The target is the bacterial flagellar biosynthesis regulator FlaF.

Target sequence: MQTQVQAYQNTHKMVMSDREVEAAVLTKAALKLRDCQENWSRGGSNGMLDEALRYNQLVWSIFQAEITRKDHPMPVDLRQKVLTLSRFIDRRIFEVMAYPNAAKLDAVININLNLAAGLRGSPSGDVED

Starting minibinder sequence: DDDEDLAGLDPEERFMQNLARELATFFQRPPTYLSSESADFLRFLAYEDDPAYREQYPEEYDYFAGRLAERRAARAAQ

The two are predicted to dock like this:
Amino acid sequence: MQTQVQAYQNTHKMVMSDREVEAAVLTKAALKLRDCQENWSRGGSNGMLDEALRYNQLVWSIFQAEITRKDHPMPVDLRQKVLTLSRFIDRRIFEVMAYPNAAKLDAVININLNLAAGLRGSPSGDVED
Amino acid sequence: DDDEDLAGLDPEERFMQNLARELATFFQRPPTYLSSESADFLRFLAYEDDPAYREQYPEEYDYFAGRLAERRAARAAQ
Repeated sequence: MQTQVQAYQNTHKMVMSDREVEAAVLTKAALKLRDCQENWSRGGSNGMLDEALRYNQLVWSIFQAEITRKDHPMPVDLRQKVLTLSRFIDRRIFEVMAYPNAAKLDAVININLNLAAGLRGSPSGDVED
Repeated sequence: DDDEDLAGLDPEERFMQNLARELATFFQRPPTYLSSESADFLRFLAYEDDPAYREQYPEEYDYFAGRLAERRAARAAQ
């Protein structure tokens, strides 16, 4: 079934080597946390939350490693803003691991989705008020 | 039933959400740069559940799936 979808996906992968990959992984990180919120009463201590939190930790650790390289092209002031977000995300993940709280995941979800929308070239304002 | 406005956010969460929105606007402009290894790892993390990805990049899939399994094993053995 070779269709226009396959050609579209191949074009997306060429474009996605940087921005679209980053947007896709941030969206997935957000949705994994949202799935935990939707299944919260079934598994207060199941592996689903731990997996979603560690996925978010891993994704953000890759971003942190990249923007701390001495030759990274992003301006210093913007790199500091990304690092500020990453530190908040790390703290919130640790907090939820220690004291599970579904509502505390909202901030991480929204940060991930806002950044993903920007990477795709569209604002995230239509996702939330 | 729609009480999900910004009135419930604490000041730090509001600041971080606004910071993310500011960065999202910036990300629309200059290109970002990732090393090839980081870009490949993020691609795996984004698409590992997609059969088209595994079919198109089977060696990449096996490599990064193995790395994640090693991370989980190391954590469990600590």

Every structure described here, and every gain, loss or lack of change in binding, is a computational estimate rather than a measurement.

The first mutant carried F27L in helix 1 of the binder. The phenylalanine lay against the target's M74, L115 and L119, and made a backbone hydrogen bond to its R19. Predicted binding was essentially unchanged, so the starting design remained the parent. Leucine kept all of these contacts except M74, which the binder's Y33 picked up. That suggests a smaller hydrophobic side chain can serve here.

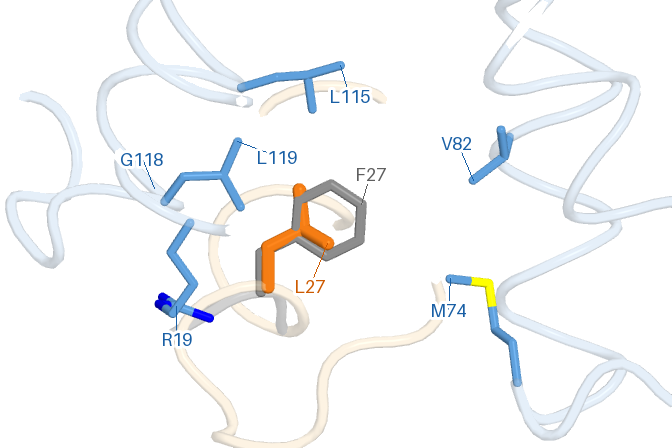
F27L near target residues R19, M74, L115 and L119, with the old side chain in gray, the new one in orange and the target's residues in blue. The close-ups each come from a single predicted structure, whose polar contacts are dashed; the text goes by what most predictions agree on, which may be fewer bonds.

R29H changed a helix 1 arginine that only grazed the target's R19. This edit was expected to enhance affinity, and the mutant became the parent. Histidine made equally faint contact with that residue, so the contacts do not explain the gain.

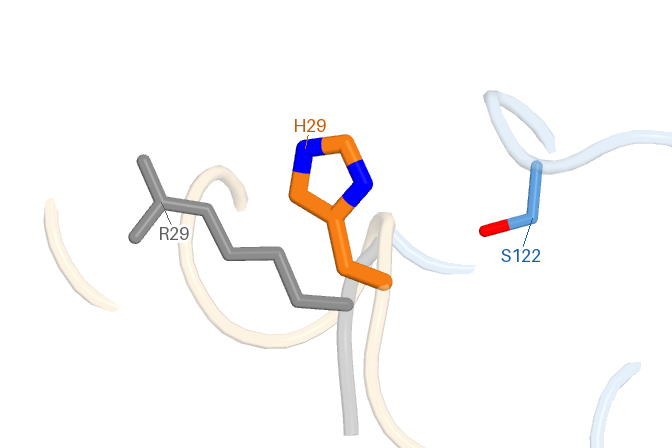
R29H, shown with the target's S122.

In helix 4, R71Y replaced an arginine that brushed the target's L58 and S61. Predicted binding stayed about level, and the parent was kept. The tyrosine settled against target L58, a reasonable pairing of ring and hydrocarbon, but apparently too little to matter by itself.

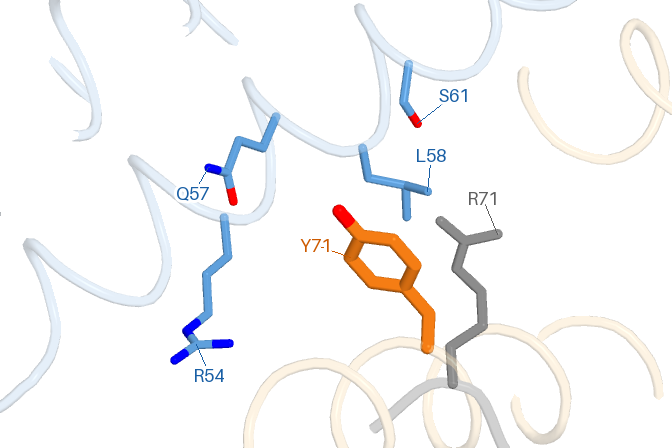
R71Y beside target residues R54, Q57, L58 and S61.

Further along that helix, R75K altered an arginine that rested against the target's R54, positive charge beside positive charge. The edit had no clear effect on predicted binding and was dropped. Lysine made no lasting contact with the target, so any relief from repulsion may have been offset by lost packing.

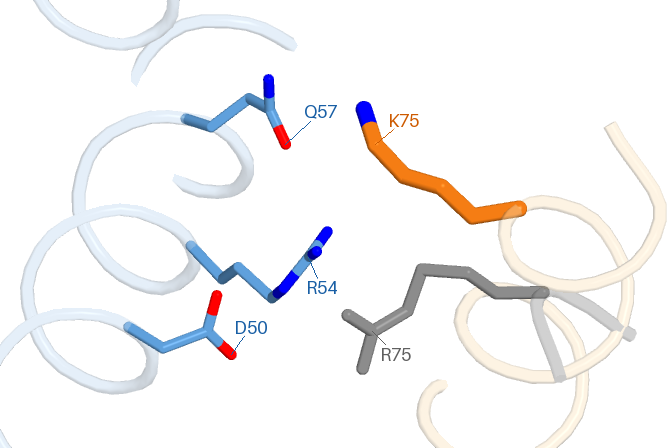
R75K with the target's D50, R54 and Q57.

The next mutant combined A20V/Q28R/D40G/R71Y. In binder helix 1, A20 touched target I111 and Q28 touched target G118. The binder's D40, in helix 2, had no stable partner on FlaF, while its R71 skimmed target L58 and S61. Predicted binding was improved, and all four edits passed into the new parent.

Valine reached the target's L85, N114 and L115 as well as I111, and the new arginine lay along target G121 and P123. Glycine stayed out of contact, and tyrosine again met target L58. Fuller packing of a largely hydrophobic patch by valine is a plausible contribution, but no single edit can take the credit.

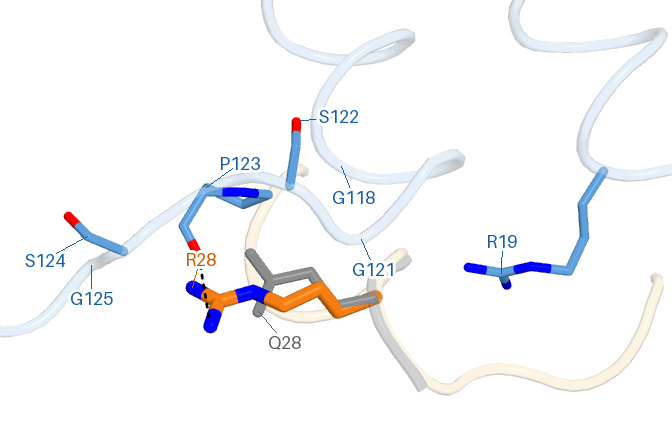
Q28R, one of the combined edits, near target residues G118, G121, S122 and P123.

S38T added a methyl group to a helix 2 serine that sat against the target's E66 and hydrogen-bonded to it. The change was expected to reduce affinity and was not kept. Threonine preserved the bond, but binder F41 lost contact with target L58, and binder Q56 with target M14. The branched side chain may have nudged the surrounding interface out of place.

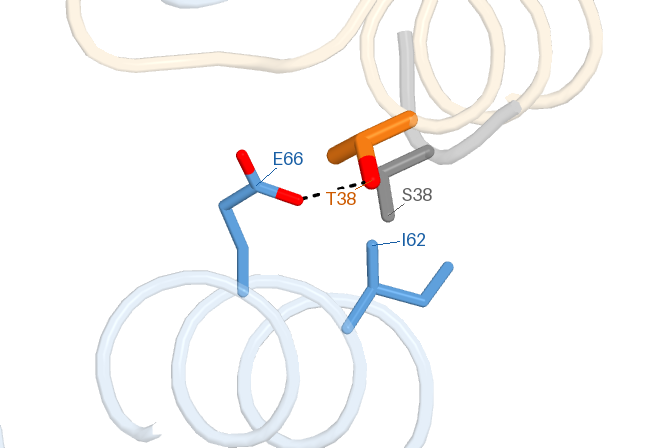
S38T next to the target's I62 and E66.

Q17S/Y33V/L68I/Y71Q spanned much of the binder. Its Q17 in helix 1 and L68 in helix 4 made only glancing contact with target N110 and L58, respectively. Its loop residue Y33 lay on target P73, with a backbone hydrogen bond to target H72, and its Y71 leaned on target L58. Together the edits reduced predicted binding, and the parent stood.

Valine and isoleucine kept the contacts of the residues they replaced, whereas serine and glutamine had no steady ones. Losing the ring at position 71 could have contributed, though adding it alone had been neutral in an earlier parent, and the cost cannot be assigned to one edit.

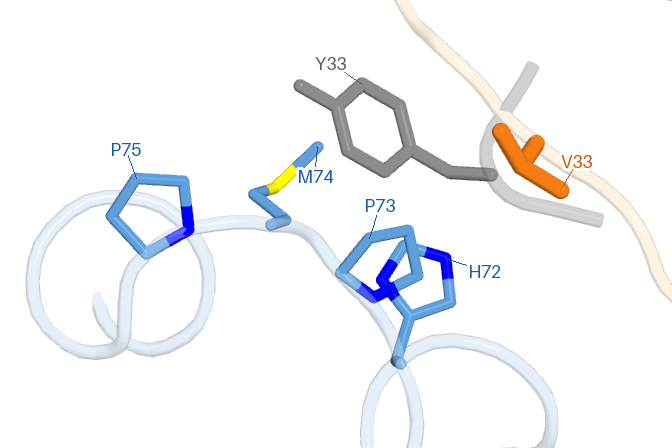
Y33V, one of the combined edits, alongside target residues H72, P73, M74 and P75.

In the loop after helix 1, P30H replaced a proline whose backbone hydrogen-bonded to the target's R19. Predicted binding improved, making this mutant the parent. Histidine kept the same bond, and the new contacts appeared in helix 1: binder E22 and L23 met target L78, and binder F26 met target P75. Farther away, binder Y57 stopped packing against target M14. Removing proline's backbone constraint may have let helix 1 settle more closely.

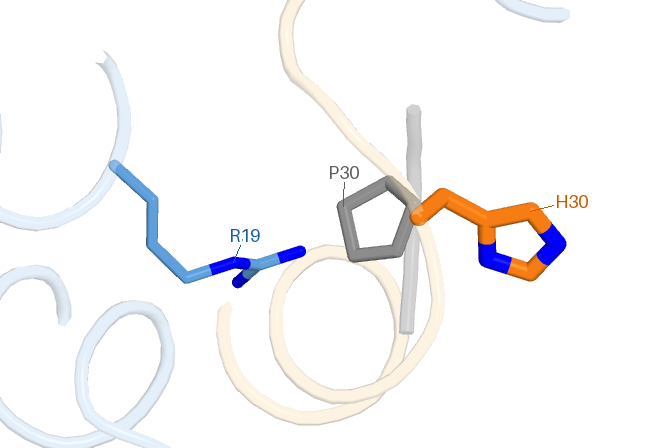
P30H and the target's R19.

S38L put a hydrophobic side chain in place of the helix 2 serine bonded to target E66. Predicted binding was reduced, so serine stayed. Leucine touched the target's I62, A65 and E66 but could not supply the hydrogen bond, and the binder's T32 and L34 lost contacts in the preceding loop. Since threonine had kept the bond and still fared worse, small size probably matters here.

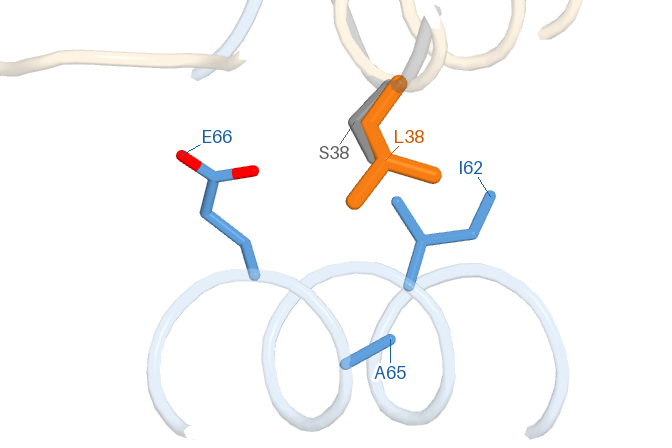
S38L among target residues I62, A65 and E66.

R28Q restored the original helix 1 glutamine, removing an arginine that touched target G121 and hydrogen-bonded to the backbone of target S122. Expected affinity hardly moved, and the parent retained arginine. Glutamine lay against the target's G118 and made a backbone hydrogen bond with its S122. This stretch of FlaF seems to accept either long polar residue without needing a positive charge.

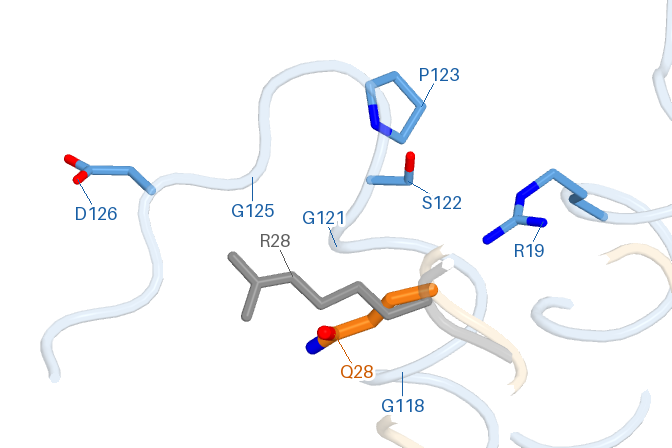
R28Q near the target's G118, G121, S122 and P123.

F41S removed a helix 2 ring that covered the target's L58 and I62. The edit was expected to reduce affinity and was discarded. Serine scarcely reached I62, and although binder S35 gained contacts with target E22, helix 1 lost some of its packing around target M74, P75 and L78. A small polar group was probably a poor cover for those hydrophobic target side chains.

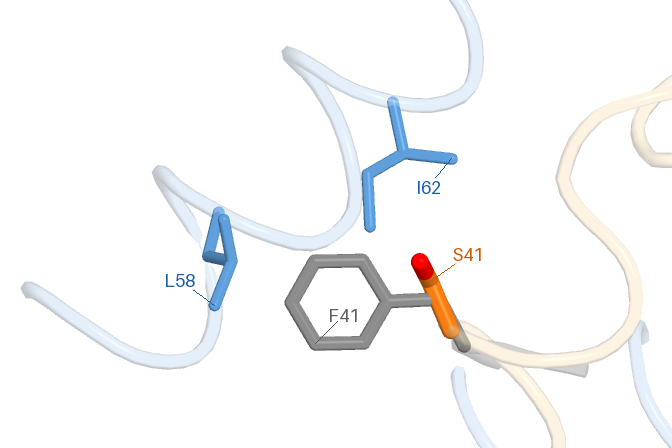
F41S facing target residues L58 and I62.

R75D reversed the charge of the helix 4 arginine, which in this parent sat near target R54 and hydrogen-bonded to target Q57. Predicted binding was about the same, and the edit was left behind. Aspartate did form a salt bridge with R54. Such pairs often yield little at a protein surface, where water competes for both charges, and here the bond to Q57 was also given up.

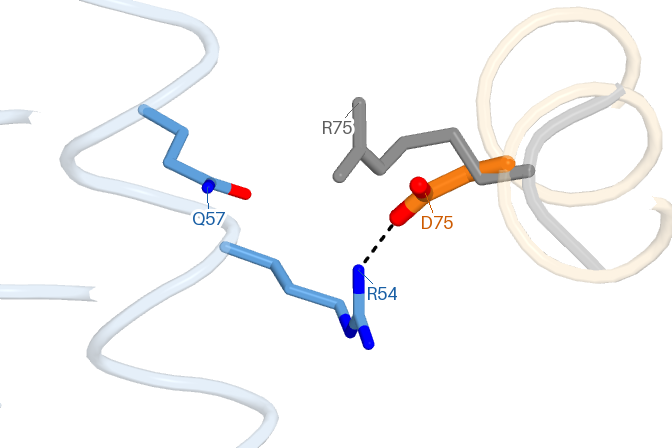
R75D with the target's R54 and Q57.

R75Y placed an aromatic residue at the same site, again replacing the arginine next to target R54 and Q57. This left predicted binding level with the parent, which was retained. Tyrosine both lay against R54 and hydrogen-bonded to it. With positive, negative and aromatic side chains all faring alike, binder position 75 appeared to contribute little.

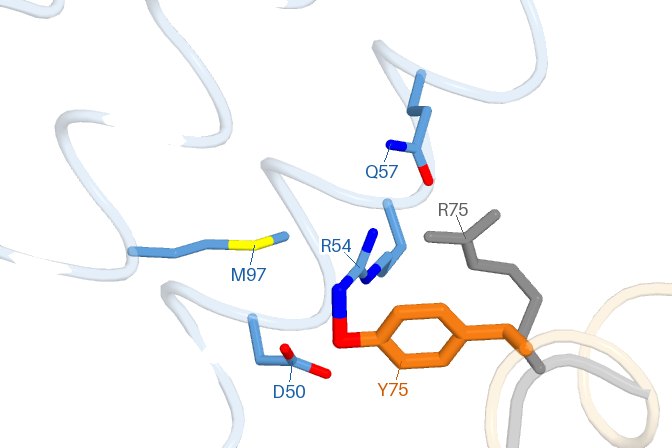
R75Y near target residues D50, R54, Q57 and M97.

L34E introduced a charge into the loop between helices 1 and 2, where leucine nestled against the target's E22, F63 and E66. Predicted binding was sharply reduced, and the mutant was rejected. Glutamate lost those contacts and only brushed target D18, while binder T32 lost its hydrogen bond to target E22. The likely problem was a negative charge in a site with a hydrophobic ring and acidic neighbors, which would both cost packing and add repulsion.

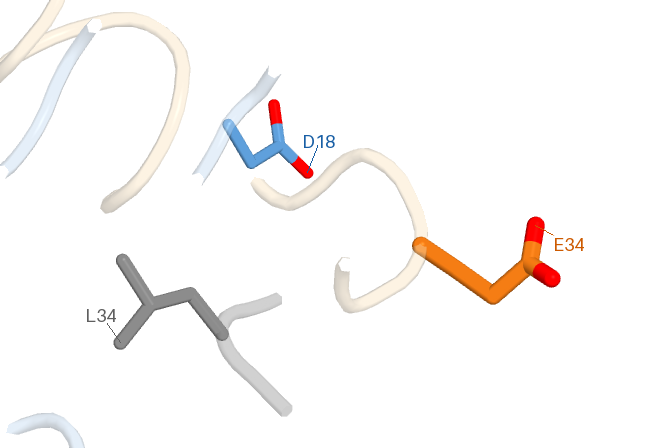
L34E near the target's D18, with the old binder superimposed on the new pose.

In helix 1, E12Q neutralized a glutamate that rested on target F88 and formed a salt bridge with target R91. No real change in affinity was predicted, so the parent stayed. Glutamine gave up the salt bridge but still touched F88, suggesting that this charge pair was dispensable.

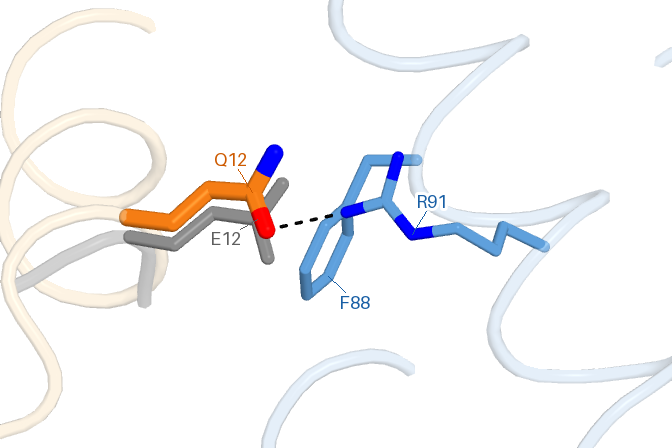
E12Q beside the target's F88 and R91.

L42F enlarged a helix 2 leucine seated among the target's V25, I62 and F63. The mutant had reduced predicted binding and was set aside. Phenylalanine kept those partners and added target E22 and V59, but binder E22 lost contact with target L78, and binder R75 lost its bond to target Q57. The larger ring may have gained local contacts at the expense of the overall fit.

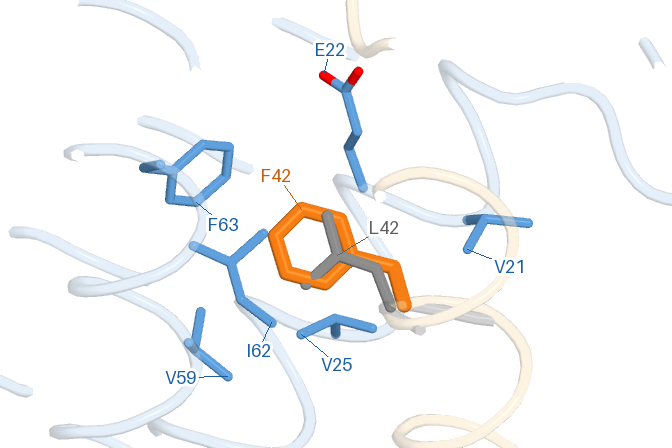
L42F among target residues E22, V25, V59, I62 and F63.

F26E swapped an acid for the helix 1 phenylalanine that lay across the target's M74, P75 and L78. Predicted binding was roughly unchanged, and the edit was not carried forward. Glutamate held on to L78 alone, and the binder's E22 stopped packing against target L78 and K81. The contacts do not explain why these losses were tolerated.

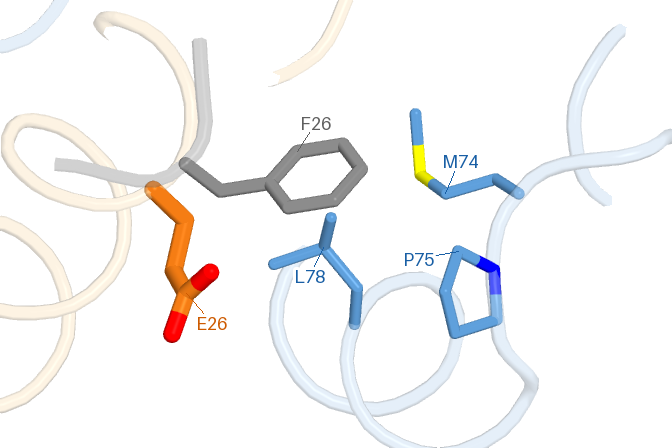
F26E next to the target's M74, P75 and L78.

L34F put a ring in place of the loop leucine that contacted target E22, F63 and E66. Expected affinity held steady, and the parent was kept. Phenylalanine engaged the same target residues. Taken with the glutamate result, this suggests that the site needs hydrophobic character more than an exact shape.

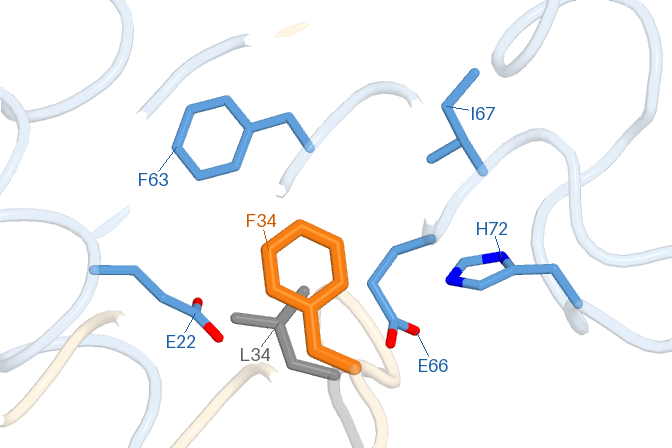
L34F with target residues E22, F63 and E66.

The best design overall carried A20V/Q28R/R29H/P30H/D40G/R71Y. Its predicted binding was greatly improved over the starting design, and its interface was modelled with confidence.

Final sequence: DDDEDLAGLDPEERFMQNLVRELATFFRHHPTYLSSESAGFLRFLAYEDDPAYREQYPEEYDYFAGRLAEYRAARAAQ

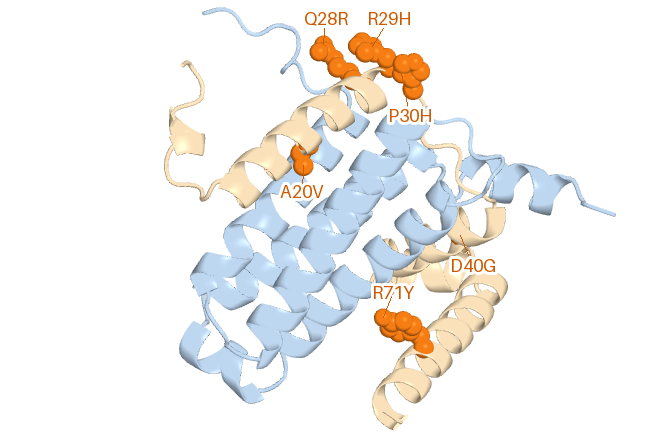
The whole final complex, with FlaF in pale blue, the binder in pale orange and the side chains that differ from the start as orange spheres.

For a FlaF binder, the predictions favor a well-fitted hydrophobic face on helix 2 and the loop before it. Binder position 34 suited leucine or phenylalanine against target F63, position 41 preferred phenylalanine to serine over target L58 and I62, and position 42 preferred leucine to phenylalanine. Between them, position 38 did best as a small serine hydrogen-bonded to target E66.

Helix 1 supplied another hydrophobic surface in the model, with binder M16, L19, V20, L23 and F27 covering the region around target L85 and L115, though the roles of M16, L19 and L23 went untested. The predictions also favor histidine at binder positions 29 and 30, while V20, R28, G40 and Y71 earned their places only as a group. Charge pairing at binder positions 12 and 75 made little difference. The changes to avoid, by these estimates, are extra bulk at 38 or 42, a small polar residue at 41 and, above all, a negative charge at 34.